A glutamate in the middle of an acidic stretch of helix marks this site on a hemerythrin-like domain-containing protein from Desulfovibrionaceae. The binder is a nanobody, and both chains are numbered sequentially, not by an antibody scheme. Every structure and every change in binding described here is computed, and none is measured at the bench.

Target: MPRIEWNDSLKLGVSEIDEQHEKLIALINDLYDAFTQGKAQDVVDNIVSEAHDYIGYHFSTEQRLMEEHGYPVMDDHIEEHEDYILKSSDYLMASQDSDKNLPQDVLDYLTDWWKSHINGTDRKLTHFLKEKGIQ

Starting nanobody: QVQLVESGGGLVQPGGSLRLSCAASGFPLSRVAMSWVRQAPGEGFEWVSSIILGGYILDGDSAKGRFTTSRDDAKNTLYLQMSNLQPEDTGVYYCATGFSRKRPERYVSWGQGTQVTVSS

Structure prediction before any mutation:
Amino acid sequence: MPRIEWNDSLKLGVSEIDEQHEKLIALINDLYDAFTQGKAQDVVDNIVSEAHDYIGYHFSTEQRLMEEHGYPVMDDHIEEHEDYILKSSDYLMASQDSDKNLPQDVLDYLTDWWKSHINGTDRKLTHFLKEKGIQ
Amino acid sequence: QVQLVESGGGLVQPGGSLRLSCAASGFPLSRVAMSWVRQAPGEGFEWVSSIILGGYILDGDSAKGRFTTSRDDAKNTLYLQMSNLQPEDTGVYYCATGFSRKRPERYVSWGQGTQVTVSS
Repeated sequence: MPRIEWNDSLKLGVSEIDEQHEKLIALINDLYDAFTQGKAQDVVDNIVSEAHDYIGYHFSTEQRLMEEHGYPVMDDHIEEHEDYILKSSDYLMASQDSDKNLPQDVLDYLTDWWKSHINGTDRKLTHFLKEKGIQ
Repeated sequence: QVQLVESGGGLVQPGGSLRLSCAASGFPLSRVAMSWVRQAPGEGFEWVSSIILGGYILDGDSAKGRFTTSRDDAKNTLYLQMSNLQPEDTGVYYCATGFSRKRPERYVSWGQGTQVTVSS
């Protein structure tokens, strides 16, 4: 199943966002591996916690940049963040009745979401920021 | 079984304060986004505030400068500290799982709500 491979084609040209995307991708890959390889529960819990913290950090960074610079389609962009948060919350709540790992198709959906978000929605944001002189 | 139970509402005078609580059971609320949403009489739902992944707080316009969202993981409880309340803050306050600023139909689980009435 696909992991997200970090490479230069994912760089968008805004250093704060690129640094966060590289770290985020590493954490998403660690999360994917933790579930698919059946790592010990305490290792899984730590990886989940670290990824959750960083995802929240990254979303808050993008919201700050959009607000500070008046991004015209900020609402559409934030709605994608809302979709991710709702979908991941729904799966986590559904899994509370069993000590099971996330199903493979859920893991694939969440990781594919990040690839699409970075290359599509975040690329539009970074294009806008670069027009404003932000690198 | 997922349950959310709000409490702490009541009648206050303009300028007063209230602290709302949302006790969660059936899941650890630190693992999901949680929101406060309110509904004034005869109106639609208005997003008030959220705590998202990593404990980051996102506030709606109604909350800025006056309301503070927080979470006690040991008690599995979400809080909304409200200050300087005004009559337009009157409504039923809900906690819900998820985060959506404009589309309340997207929240997953809801509490029953707690009434806040600001009146002289």

That glutamate is the target's Glu82, flanked by Asp75, Glu79 and Asp83 and faced by the nanobody's CDR3. CDR1 lies near target Met93, and CDR2 near His52 and Gly56 on a neighboring helix. Each mutant carries one nanobody substitution and is compared with the incumbent, the best design so far, which changes only when a mutant ranks higher.

Tyr56Ser, in CDR2, is predicted to be harmless. The tyrosine rests against target Gly56 and Tyr57, whereas the serine hydrogen-bonds to target Ser60. The new bond may offset the lost ring, but the starting design remains the incumbent.

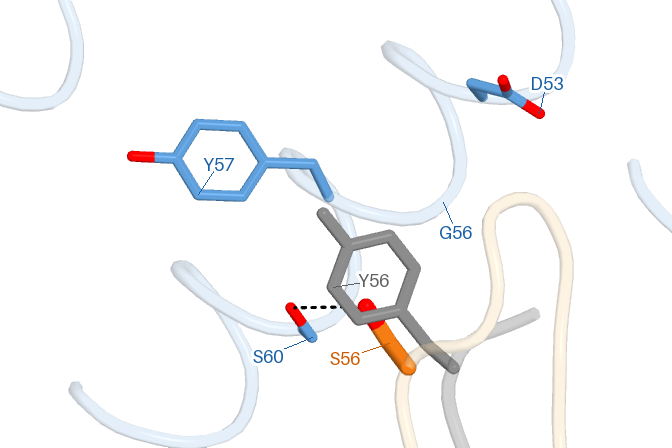
Tyr56Ser near target Gly56, Tyr57 and Ser60, with the old side chain gray, the new one orange and target residues blue. In every panel, a dashed line is a polar contact in that particular model; the discussion ignores those that don't recur across predictions.

Ile52Arg, also in CDR2, ranks far lower. The isoleucine makes a nonpolar contact with target Ile85, and with arginine the complex cannot be modelled reliably. A long, charged side chain probably fits this hydrophobic spot poorly.

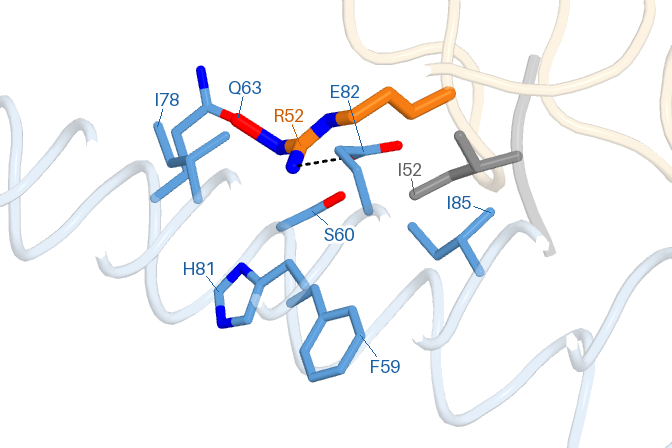
Ile52Arg with target Phe59, His81, Glu82 and Ile85.

For Ser100Lys in CDR3, the predicted effect is neutral. The serine hydrogen-bonds to target Glu82, while the lysine forms salt bridges with Glu79, Glu82 and Asp83 and touches Leu86. Nanobody Arg103 loses Glu79, however, and Arg106 loses Asp83 and Leu86, so the lysine seems mostly to take over its neighbors' partners.

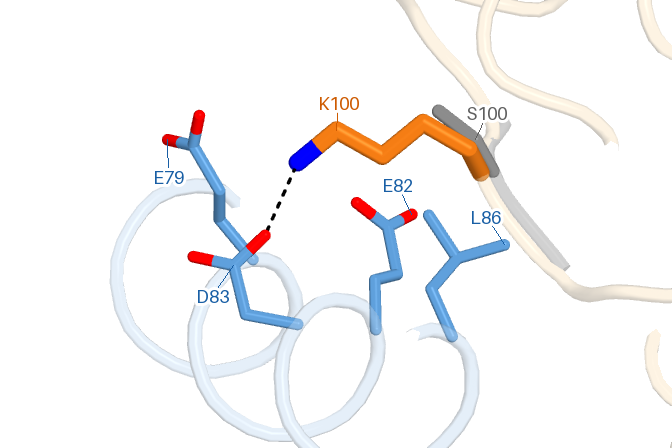
Ser100Lys with target Glu79, Glu82, Asp83 and Leu86.

Tyr107Ile, further along CDR3, leaves the ranking about the same. The tyrosine has no consistent target contact, and the isoleucine reaches target Leu86. Nanobody Ile52 meanwhile loses its contact with target Ile85, which may cancel the gain.

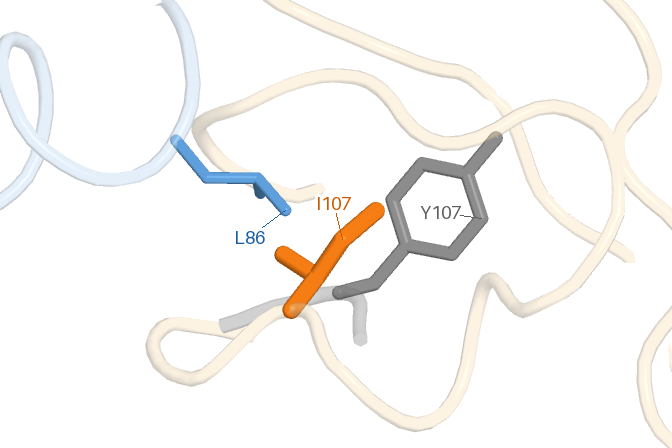
Tyr107Ile beside target Leu86.

Arg101Lys in CDR3 is computed to be unfavorable. The arginine lies along target Asp75 and Ile78 and forms salt bridges with Asp75 and Glu82, while the lysine keeps only the backbone hydrogen bond to Glu82. Charge alone appears insufficient: arginine's reach and broad guanidinium group are probably needed to span these acids.

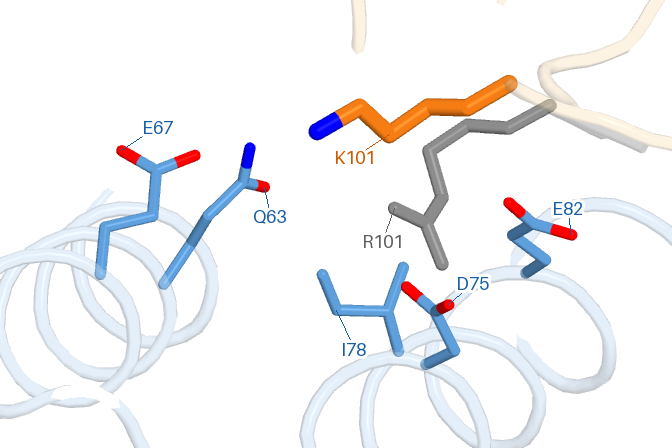
Arg101Lys with target Asp75, Ile78 and Glu82.

Gly54Arg in CDR2 has a strongly negative predicted effect. The glycine only grazes target His52 and Asp53, whereas the arginine contacts Ser49 and Asp53 and hydrogen-bonds to Ser49. These added contacts do not explain the drop, though the loop may need glycine's small size or backbone freedom.

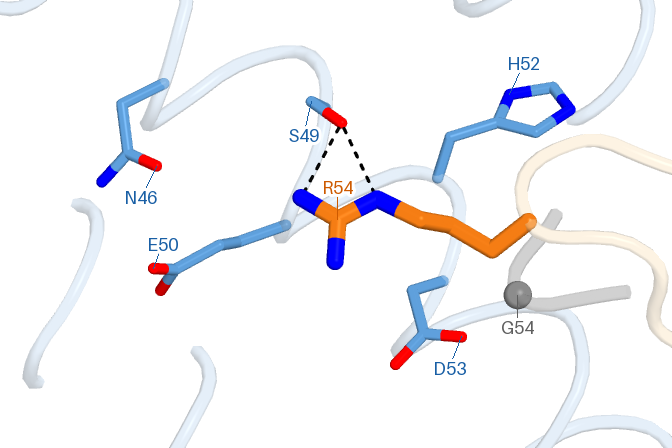
Gly54Arg with target Ser49, His52 and Asp53.

Val32Leu in CDR1 ranks higher and becomes the incumbent. Both side chains sit against target Ser89 and Met93, and nanobody Phe27 now also reaches target Leu92. With the partners at position 32 unchanged, a plausible inference is that the longer leucine fills this largely nonpolar space more fully.

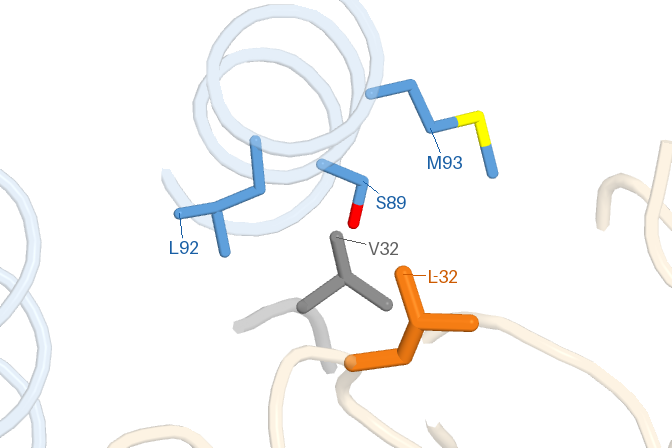
Val32Leu with target Ser89, Leu92 and Met93.

On this Leu32 background, Phe27Ser in CDR1 is predicted to make little difference. The phenylalanine covers target Leu92, Met93 and Gln96, and the serine keeps no stable contact. The ring therefore seems to contribute less than its footprint suggests, and its contact with Leu92 is unlikely to explain the benefit of Val32Leu.

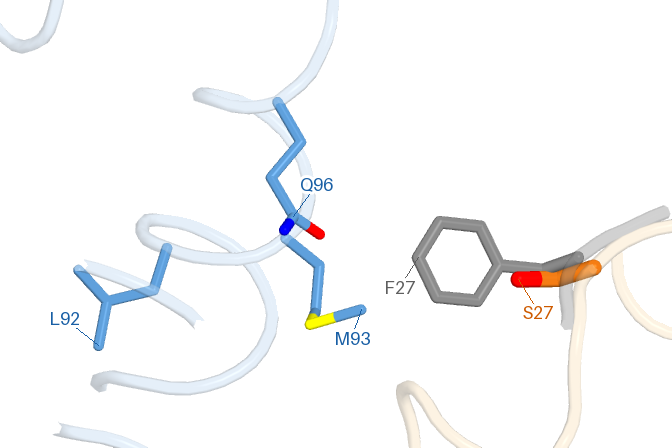
Phe27Ser with target Leu92, Met93 and Gln96.

Tyr56Ser, now made alongside Leu32, ranks lower. Here the CDR2 tyrosine lies against target Gly56, Tyr57 and Ser60, and the serine merely brushes them, without its earlier hydrogen bond. Losing the ring may be tolerable only when that bond compensates, so a neutral result need not transfer between backgrounds.

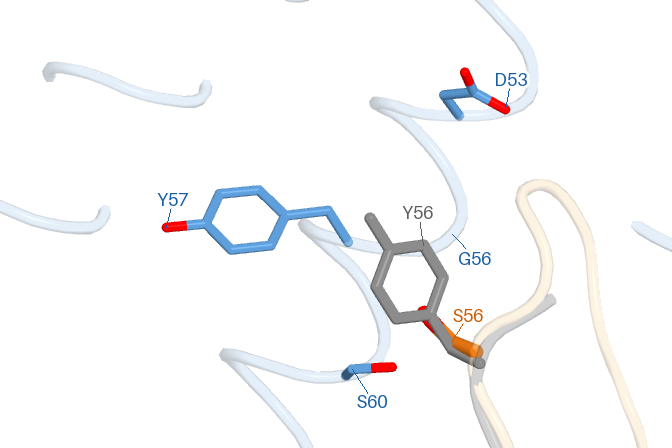
Tyr56Ser on the Leu32 background, with target Gly56, Tyr57 and Ser60.

Gly26Tyr in CDR1 is computed to be neutral. Glycine and tyrosine alike make only marginal contact with target Gln96, so the added ring apparently finds nothing to engage at this edge of the site.

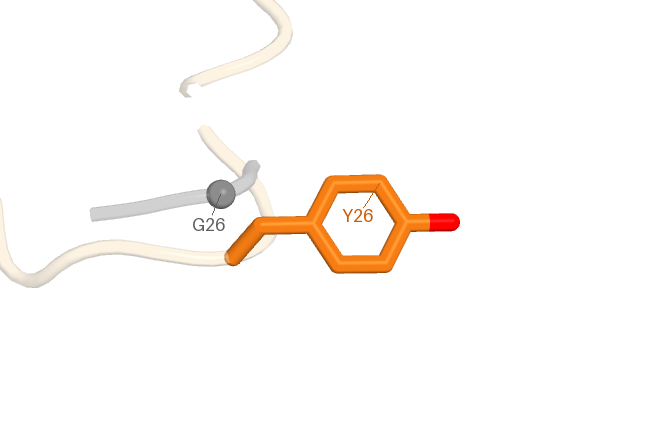
Gly26Tyr, with no target residue close enough to be drawn.

Leu53Arg in CDR2 is predicted to be very harmful. The leucine nestles against target His52, Tyr84 and Ile85. The arginine retains His52 but leaves the other two, forming a salt bridge with Asp53 and a hydrogen bond to Ser49. These polar contacts probably cannot replace nonpolar packing between the helices.

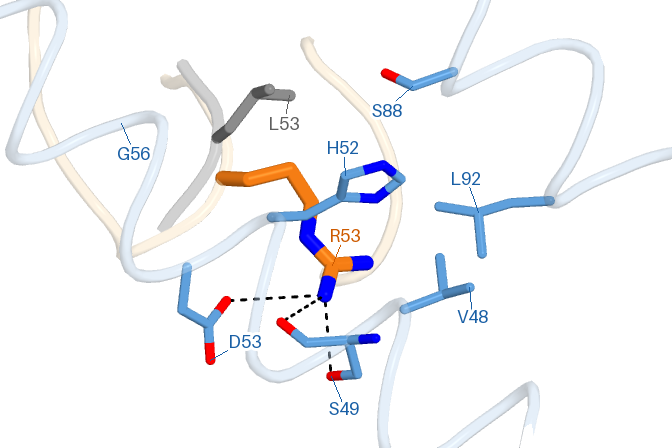
Leu53Arg with target Ser49, His52 and Asp53.

Val108Arg, at the end of CDR3, has a positive predicted effect, and the mutant takes over as incumbent. The valine hardly reaches target Leu86, whereas the arginine forms a salt bridge with Asp90, and nanobody Arg106 regains a contact with Leu86. Unlike Lys100, this charge recruits a previously unpaired acid, which likely accounts for the gain.

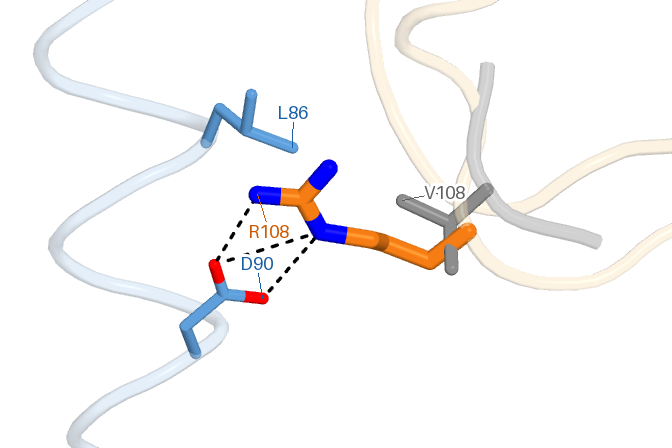
Val108Arg with target Leu86 and Asp90.

Leu58Tyr in CDR2 ranks level with the incumbent, which carries Leu32 and Arg108. The leucine touches target Gln63, and the tyrosine adds a hydrogen bond to it and a contact with Ile78. Among other shifts, nanobody Leu53 loses target Ile55 and Ile85, so gains and losses may balance.

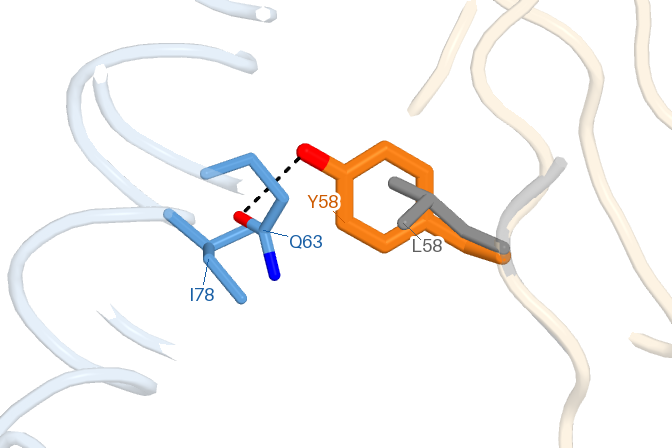
Leu58Tyr with target Gln63 and Ile78, the old binder laid onto the new pose.

Phe99Tyr in CDR3 is computed to be favorable and joins Leu32 and Arg108 in the incumbent. Either ring lies against target Ile78 and Glu82, but the tyrosine also hydrogen-bonds to Gln63, which nanobody Leu58 no longer touches. The hydroxyl appears to add a polar anchor while preserving the ring's fit.

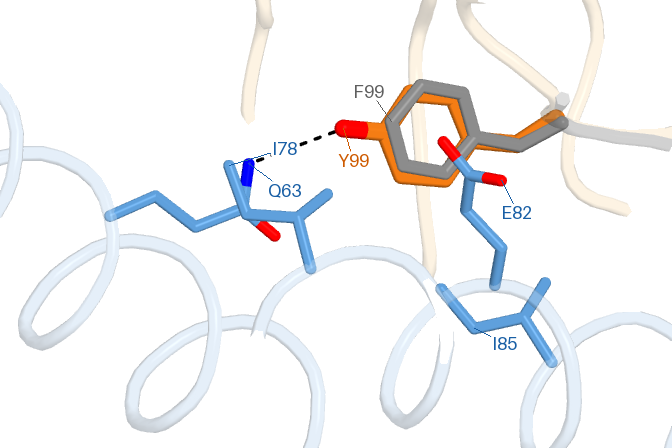
Phe99Tyr with target Gln63, Ile78, Glu82 and Ile85.

Tyr99Arg, at the same position, ranks much lower. The arginine forms a salt bridge with target Glu82 but gives up Gln63 and Ile78. Nanobody Ile52 also loses target Ile85, and framework Lys64 its salt bridge with target Glu67. Together with the phenylalanine result, this suggests that the position needs an aromatic ring more than a charge.

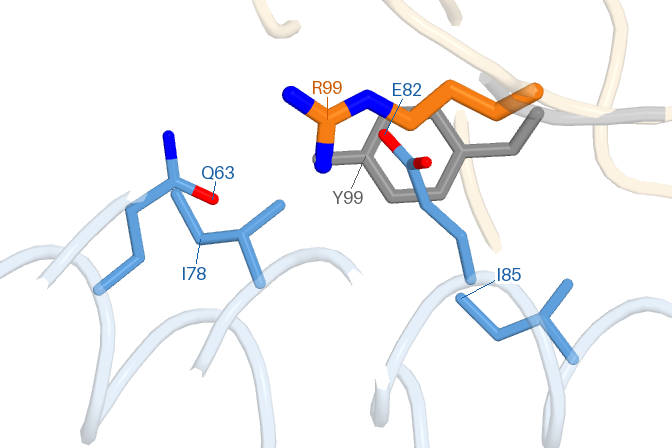
Tyr99Arg with target Gln63, Ile78, Glu82 and Ile85.

Arg31Leu in CDR1 produces no clear predicted change, and the incumbent stands. The arginine leans on target Leu92, while the leucine only skims Ser89 and Leu92, suggesting that this side chain contributes little.

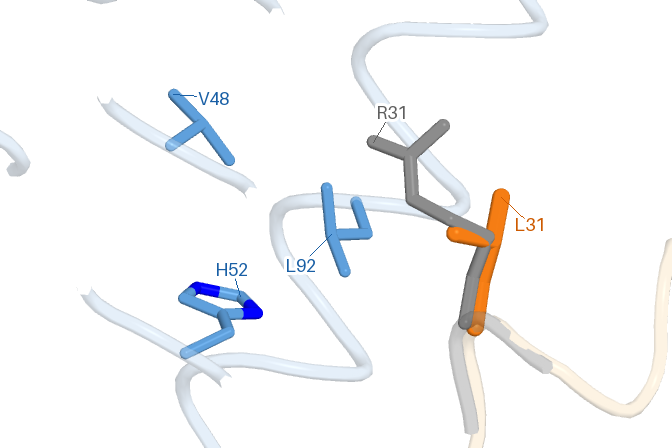
Arg31Leu with target Val48, His52 and Leu92.

The best design overall combines Val32Leu, Phe99Tyr and Val108Arg. It ranks far higher than the starting nanobody, and its interface is predicted with confidence.

Final nanobody: QVQLVESGGGLVQPGGSLRLSCAASGFPLSRLAMSWVRQAPGEGFEWVSSIILGGYILDGDSAKGRFTTSRDDAKNTLYLQMSNLQPEDTGVYYCATGYSRKRPERYRSWGQGTQVTVSS

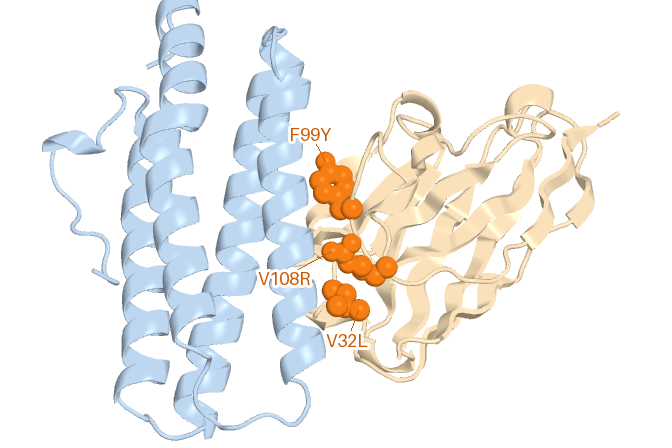
The final complex, with the target pale blue, the nanobody pale orange and the side chains that differ from the start as orange spheres.

Against this target, the predictions favor a basic CDR3 laid along the acidic helix. Nanobody position 101 prefers arginine to lysine for spanning target Asp75 and Glu82, and an arginine at 108 extends the pairing to Asp90. Nanobody Lys102, Arg103 and Arg106 also meet this strip in the model, and an extra charge that competes for their partners brings no predicted gain.

Beside the acids, the predictions favor hydrophobic and aromatic side chains on the nanobody: leucine at 32 against target Met93, isoleucine at 52 and leucine at 53 around target Ile85, and tyrosine at 56 over target Gly56 and Tyr57. Position 99 does best with tyrosine, its ring on target Ile78 and its hydroxyl at Gln63, and glycine is worth keeping at 54. Positions 26, 27, 31, 58, 100 and 107 tolerate the substitutions tried. The main thing to avoid is arginine at 52, 53, 54 or 99, where it is predicted to weaken binding sharply, even when it gains a salt bridge or hydrogen bond.